# Nanobody substitutions against pyridoxamine 5'-phosphate oxidase

The target was pyridoxamine 5'-phosphate oxidase from a Deltaproteobacteria bacterium.

Target sequence: MDLEQYFKDANGFGVLSTADETGKVNAAIYSKPHMIDGYACFIMNKKLSKQNLDKNPYAHFLFMEKGEGYKGLRISLEKVKEVQDEELIASLSRRKEASMMKKENSSQYLVSFKIIKVVELIGNKEVKI

Starting nanobody, numbered sequentially along the chain: QVQLVESGGGLVQAGGSLRLSCAVSGRISISTRLGWFRQAPGKEREFVATISEVFGETLYADSVKGRFTISRDTAKNMVFLQMNSLKIEDTALYYCAVAKSLSYLRIVTVSQVLYWGQGTQVTVSS

Backbone model:
């Protein structure tokens, strides 16, 4: 499966799950990732999800497509880098993301993850990428 | 459509240097790598070096590591291969290529290549 093309075409919503160093879990709504240099990348402000990733690089992204049948993906992630490049972030921002971030008046980070494993939303069938 | 035009090949003595250039036209995905492959006479096309589109992360084949340097000029949309300490076994047709960037693979295979250039010949003489 070509994840760049998948996320270009797919509409839905996503949940990014993170944990602190003791395993306390957080889940938050995130838009679908930007596929950059083979990484799955998210624009994040400095809230709990980001704070967790500063201490624990593992995350999980659940993406559910709009429509019937509970179609989508679950993606296991490991943070590998983050940058505060304002020009890059602005060039990537979707209109909804930019509006939400302005309202919060907080620093933005582009957080990049290597993809560990991809499975179908329902069940455990691994998707080859 | 992406077009790749190589230049800078030629004949060079062993121990010498060459710099290959590749002009890239068209739009390429931010999930790609630009780079170089080569094909020696009677051999399969092999990976030489790539650089990722956005973060500039480089990968080199073991046989060229320390001798070859890949770089990019994003303003001119060009990629370069500086080849130093050339050996006779570096003789090959060198191809500029655009490949998919698939996570952290330590090698890029020909199956990942989306676009090829025409190639430029490098000949290393003793």
């Amino acid at each position: 499966m070509d994840l760049e093309q998948y996320f270009k075409d797919a509409n839905g919503f996503g949940v990014l799950s993170t944990a602190d160093e003791t395993g306390k879990v957080n889940a938050a709504i995130y838009s679908k990732p930007h596929m950059i240099d083979g990484y799955a990348c998210f624009i994040m402000n400095k809230k709990l999800s980001k704070q967790n990733l500063d201490k624990n690089p593992y995350a999980h992204f659940l993406f559910m497509e709009k429509g019937e049948g509970y179609k989508g993906l679950r993606i296991s992630l490991e943070k590998v880098k983050e940058v505060q490049d304002e020009e890059l972030i602005a060039s990537l921002s979707r209109r909804k993301e930019a509006s939400m971030m302005k309202k919060e008046n907080s620093s933005q980070y582009l957080v990049s993850f290597k993809i560990i494993k991809v499975v179908e939303l329902i069940g455990n069938k691994e998707v080859k990428i | 459509q992406v077009q790749l035009v190589e230049s800078g090949g030629g004949l060079v003595q062993a121990g010498g240097s060459l710099r290959l250039s590749c002009a890239v036209s068209g739009r390429i995905s931010i999930s790609t790598r630009l780079g170089w492959f080569r094909q020696a006479p009677g051999k399969e096309r092999e990976f030489v070096a790539t650089i990722s589109e956005v973060f500039g992360e480089t990968l080199y084949a073991d046989s060229v590591k320390g001798r070859f340097t890949i770089s990019r000029d994003t303003a001119k949309n060009m990629v370069f291969l500086q080849m130093n300490s050339l050996k006779i076994e570096d003789t090959a047709l060198y191809y500029c290529a655009v490949a998919k960037s698939l996570s952290y693979l330590r090698i890029v295979t020909v199956s990942q290549v989306l676009y090829w250039g025409q190639g430029t010949q490098v000949t290393v003489s003793s």

All structures and binding effects described here were predicted by computer, and none was measured in an experiment.

## The binder loops near target M35 to Y39

V54K/E57Y/Y104E came out behind the starting template in the prediction. In CDR2, V54 had rested against target I36, D37 and L88, while E57 had hydrogen-bonded to target Y39 and formed a salt bridge with target K81. Y104 in CDR3 had only grazed target I115. The design could not be placed reliably. Burying a lysine or losing the salt bridge could have been costly, but the substitutions were not separated.

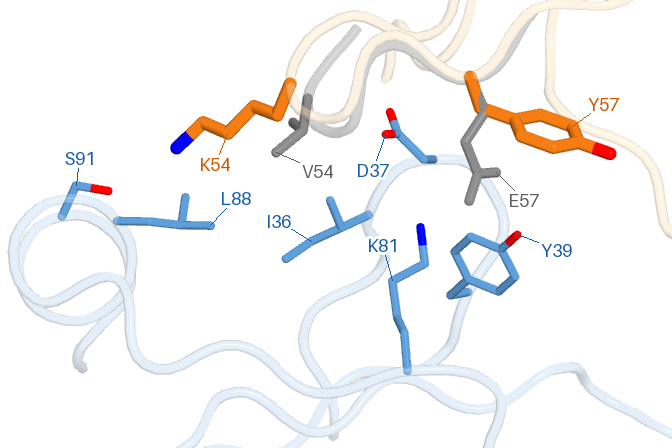
E57Y and V54K, overlaid on the template's pose near target I36, D37, Y39, K81 and L88, with old side chains gray, new ones orange and target residues blue. Here and below, any dashes link polar atoms that lie close in one sampled model; the text counts only contacts that most of the models share.

S31L, in CDR1, had lower predicted affinity than the template. The serine had hydrogen-bonded to the backbone of target M35, and with leucine no dependable binding mode emerged. A bulkier side chain with no polar group probably suited this stretch of target backbone poorly.

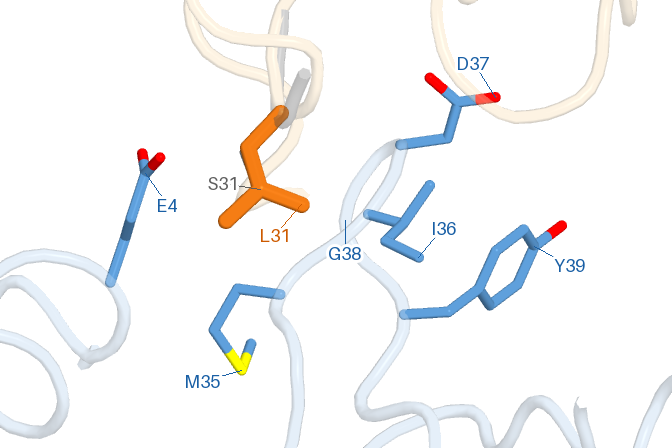
S31L, overlaid on the template's pose beside target E4 and M35 to Y39.

With L105G in CDR3, predicted affinity was higher, and the design became the template. Neither leucine nor glycine kept a stable contact with the target. Elsewhere, binder S31 gained a hydrogen bond to target E4, and binder S101 lost one to the backbone of target D37. Glycine may have let the loop settle differently, though the contacts did not clearly explain the gain.

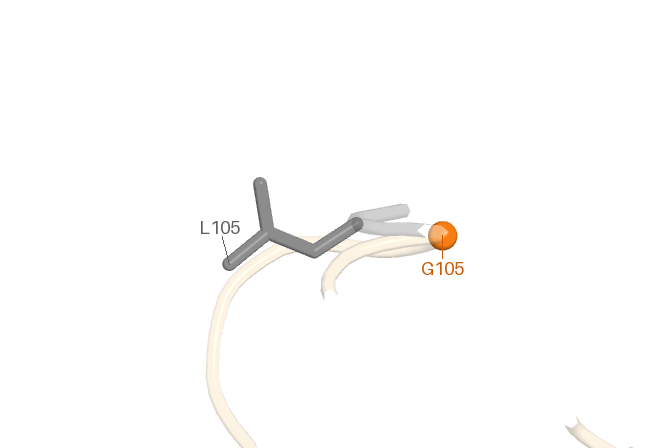
L105G, with no target residue near enough to be drawn.

E53D, in CDR2, fell far behind in the prediction. E53 had hydrogen-bonded to target D37 through its own backbone, and the design with aspartate had no trustworthy pose. That bond did not account for so large an effect. The shorter side chain may have held its negative charge too close to target D37 or disturbed the loop.

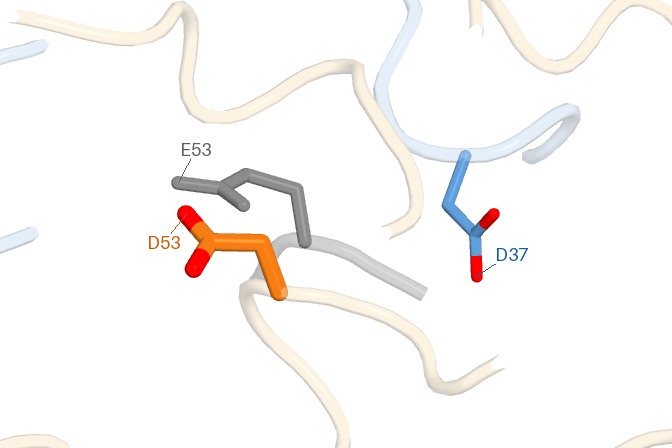
E53D beside target D37.

S31N came out ahead in the prediction and was carried forward. The serine had hydrogen-bonded to target E4 and to the backbone of M35. Asparagine lay against both of those residues and bonded instead to the backbone of target D37 and G38. Since leucine, of similar size, had done worse, the polar amide probably made the difference.

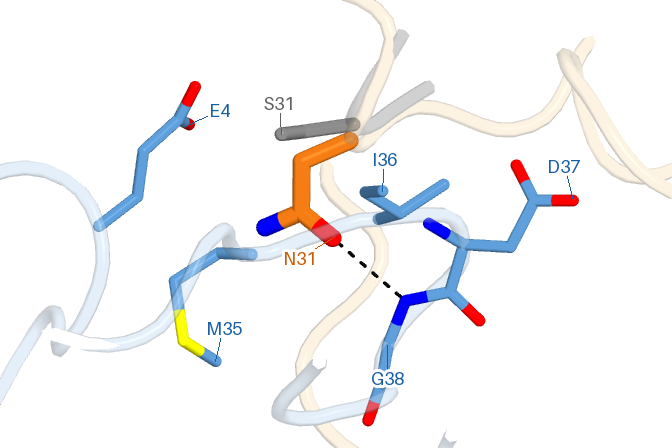
S31N among target E4, M35, I36, D37 and G38.

## CDR3 and the target's C-terminal end

Predicted affinity was higher for I30N/E53Y/S103Y, which became the template. In CDR1, N30 kept the isoleucine's contact with target I36 and its backbone-to-backbone hydrogen bond with target D37. Y53 likewise kept its backbone bond to D37. In CDR3, S103 had just brushed target G38, whereas Y103 reached target I129, although binder Y104 lost contact with target K114. The new nonpolar contact or the removal of an acid near D37 might have helped, but no single substitution could be credited.

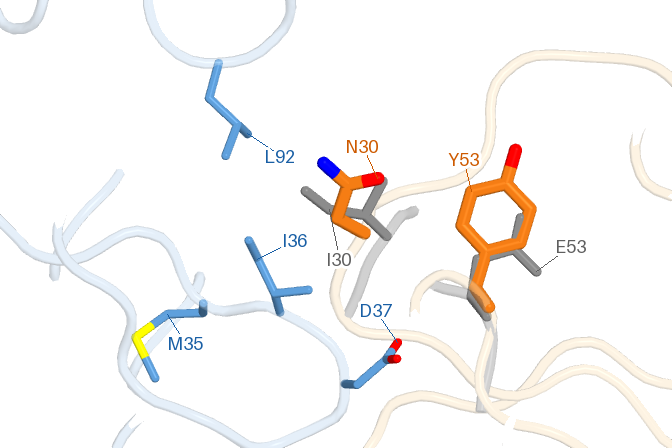
I30N and E53Y near target M35, I36, D37 and L92.

Y103R left predicted affinity about the same, so the tyrosine stayed. Arginine preserved the contact with target I129 and added hydrogen bonds to the backbone of target I115 and I116, while binder Y104 returned to target K114. The added bonds brought no net benefit, perhaps because they only repaid the cost of drawing a charged group out of water.

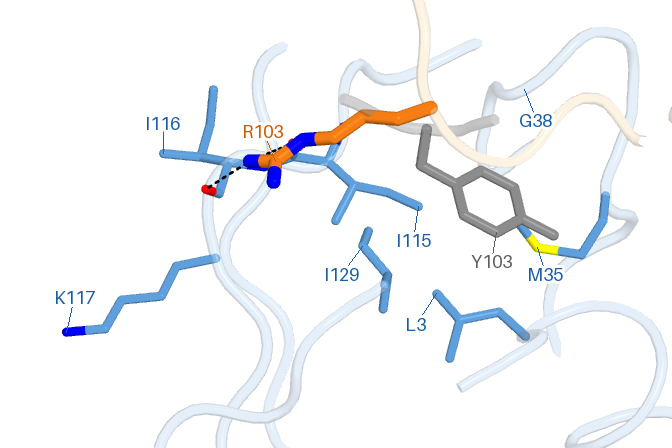
Y103R near target I115, I116, K117 and I129.

## CDR2 and CDR3 around target D37 and Y39

For S52L/E57K/Y104S, predicted affinity was much lower, and no convincing complex formed. S52 in CDR2 had sat against target D37 and hydrogen-bonded to it, E57 had engaged target Y39 and K81, and Y104 had held no lasting contact. Leucine removed a hydroxyl beside the aspartate, and lysine put a positive charge opposite target K81. Either could have caused the loss, and a contribution from Y104S was not excluded.

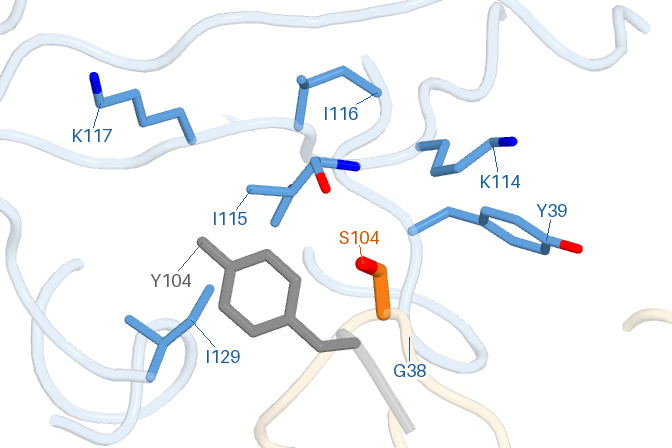
Y104S, overlaid on the template's pose near target G38, Y39, K114 to K117 and I129.

F55E/S101Y/Y103K also ended far behind the template in the prediction. F55 in CDR2 had nestled among target I36, D37, Y39 and K81, with its backbone bonded to D37. In CDR3, S101 had touched target D37 and Y103 had touched target I129. The design's placement was too uncertain to read new contacts. Replacing an aromatic ring with an acid next to D37 was one plausible cause, and crowding by tyrosine at 101 was another.

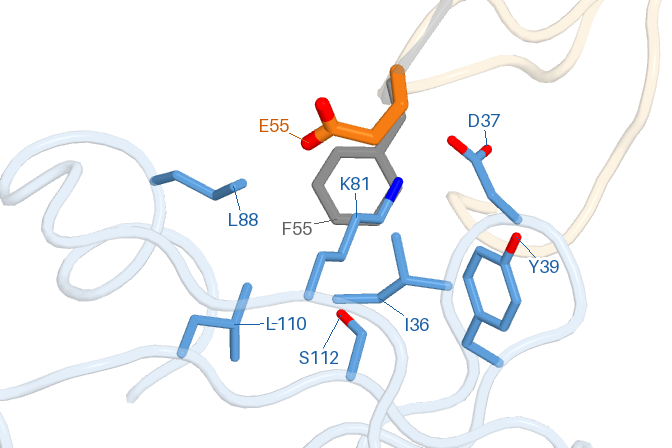
F55E among target I36, D37, Y39, K81, L88, L110 and S112.

S29A/F55L/S101V gave much lower predicted affinity and no reliable pose. Alanine could not make the hydrogen bond from S29 in CDR1 to target E4. Leucine kept position 55 nonpolar but lacked the flat ring that had lain against target Y39, and valine put a branched side chain where S101 had met target D37. Positions 55 and 101 had again changed together, so their effects could not be told apart.

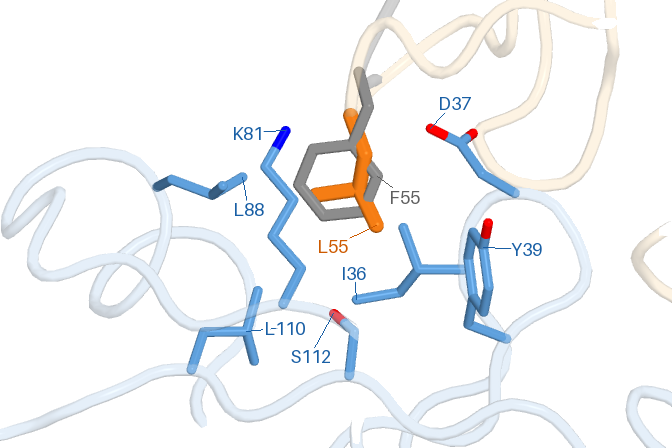
F55L among target I36, D37, Y39, K81, L88, L110 and S112.

## The CDR3 loop and position 52 of CDR2

L102T, in CDR3, came out ahead in the prediction and became the template. Leucine and threonine both made only glancing contact with target G38, but binder R106 gained a hydrogen bond to the backbone of target I129. The benefit was probably indirect, with the smaller, more polar residue changing how the loop lay.

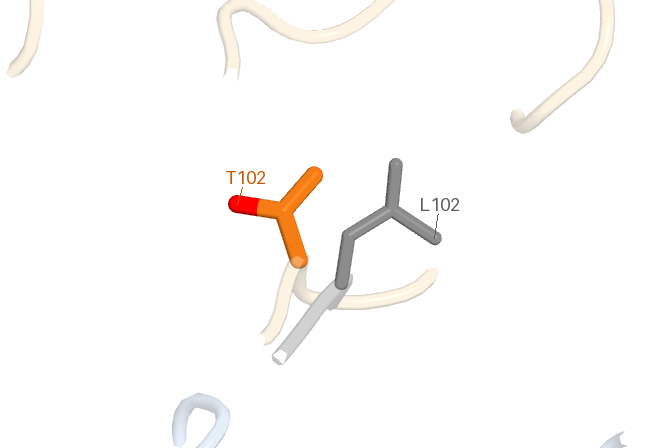
L102T, with no target residue within drawing distance.

The prediction put S52L/Y103N/R106K far behind, without a credible binding mode. In the template, S52 had hydrogen-bonded to target D37, Y103 had spread across target L3, M35, G38, I115 and I129, and R106 had bonded to the I129 backbone. All of these contacts were at stake. S52L had now appeared in two large losses, which cast suspicion on it without isolating it.

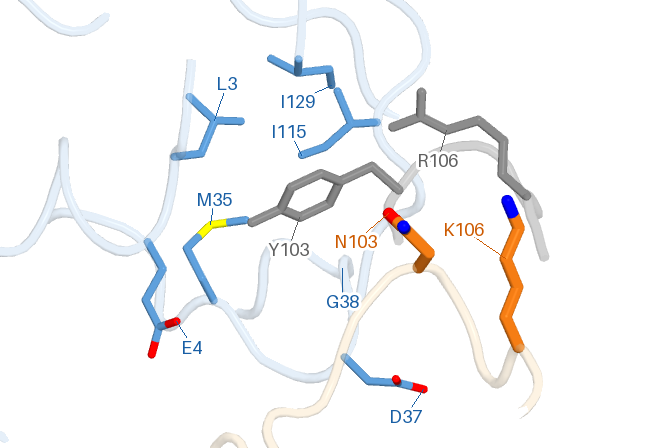
Y103N and R106K near target L3, M35, G38, I115 and I129.

S52T came out about level in the prediction and was not adopted. Like serine, threonine touched target D37 and hydrogen-bonded to it. The site apparently had room for an extra methyl group when the hydroxyl was retained.

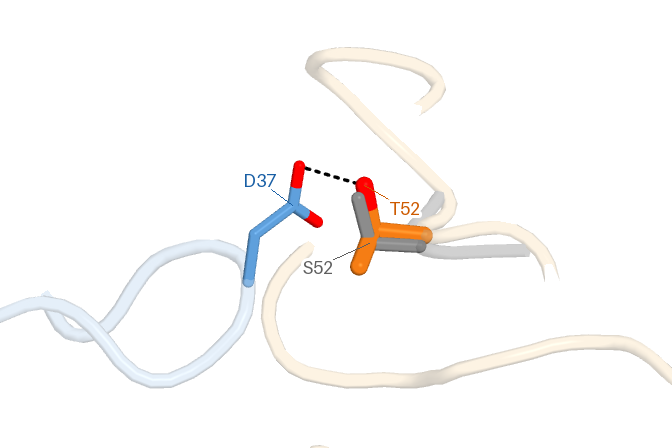
S52T beside target D37.

R33T/S52T/S101A had higher predicted affinity and was carried forward. Position 33 in CDR1 made no persistent target contact before or after, T52 kept the hydrogen bond to target D37, and A101 lay against D37 as serine had. Binder K100 gained contact with target D2 and a salt bridge with target E4. Meanwhile, binder Y103 left target L3 and binder R106 lost its bond to target I129. Because S52T alone had been neutral, the gain probably involved R33T, S101A or the combination.

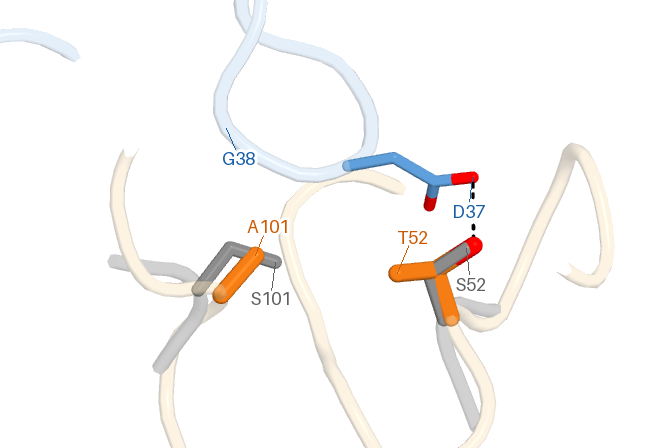
S52T and S101A beside target D37 and G38.

Y103N made little difference to predicted affinity, and the template was retained. The tyrosine had rested on target I115 and I129. Asparagine gave up I129 but stayed against I115 and hydrogen-bonded to its backbone, apparently an even trade. Although the template had since changed, this suggested that Y103N was not the main cause of the loss with S52L/Y103N/R106K.

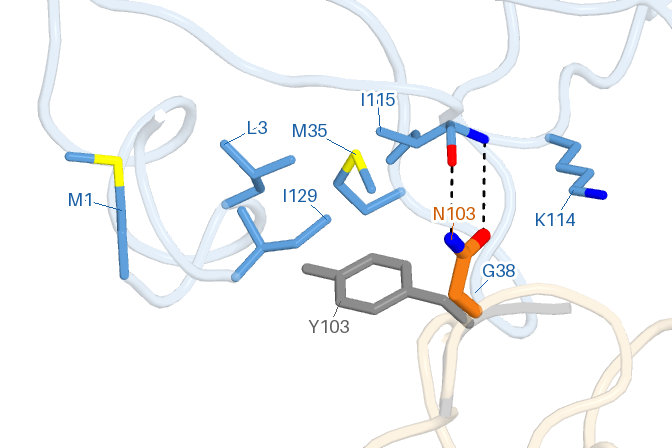
Y103N near target M1, L3, M35, G38, K114, I115 and I129.

## What the target wants from a binder

The best design carried I30N/S31N/R33T/S52T/E53Y/S101A/L102T/S103Y/L105G. It came out far ahead of the starting nanobody in the prediction, with a confidently modelled interface.

Final sequence: QVQLVESGGGLVQAGGSLRLSCAVSGRISNNTTLGWFRQAPGKEREFVATITYVFGETLYADSVKGRFTISRDTAKNMVFLQMNSLKIEDTALYYCAVAKATYYGRIVTVSQVLYWGQGTQVTVSS

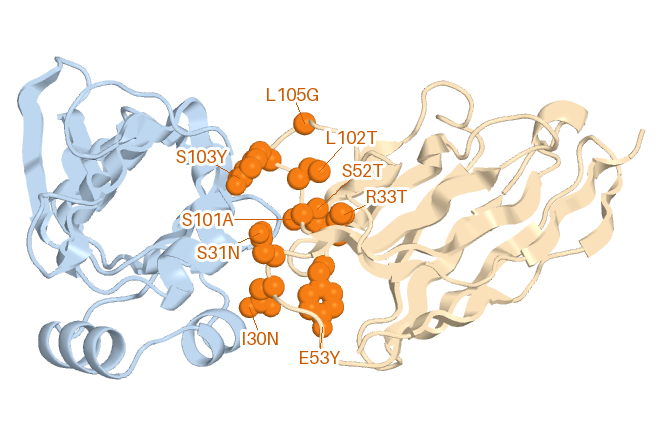
The final complex, with the target pale blue, the binder pale orange and side chains differing from the start as orange spheres.

The predictions favored a binder built around target D37. It was held by the backbone of binder positions 30, 53, 54 and 55 and by a small hydroxyl side chain, serine or threonine, at 52. At binder position 31, they favored a polar side chain able to bond to the target backbone, with asparagine ahead of serine.

Around this core, binder V54 and F55 supplied nonpolar surface against target I36, L88 and Y39, and binder E57 paired with target K81. The target's acidic D2 and E4 were met by binder K100, with binder S29 also bonding to E4. The predictions supported keeping these residues, although none was changed alone.

In CDR3, the predictions favored glycine at 105 and threonine at 102 over leucine, despite little direct contact, and the best designs kept a small residue at 101. Position 103 was permissive, with tyrosine, arginine and asparagine faring similarly near target I115.

The clearest things to avoid, by the predictions, were leucine at binder position 31 and aspartate at 53. Leucine at 52, lysine at 54, bulkier residues at 101, and replacement of F55 or E57 were also disfavored, though only in combination with other substitutions.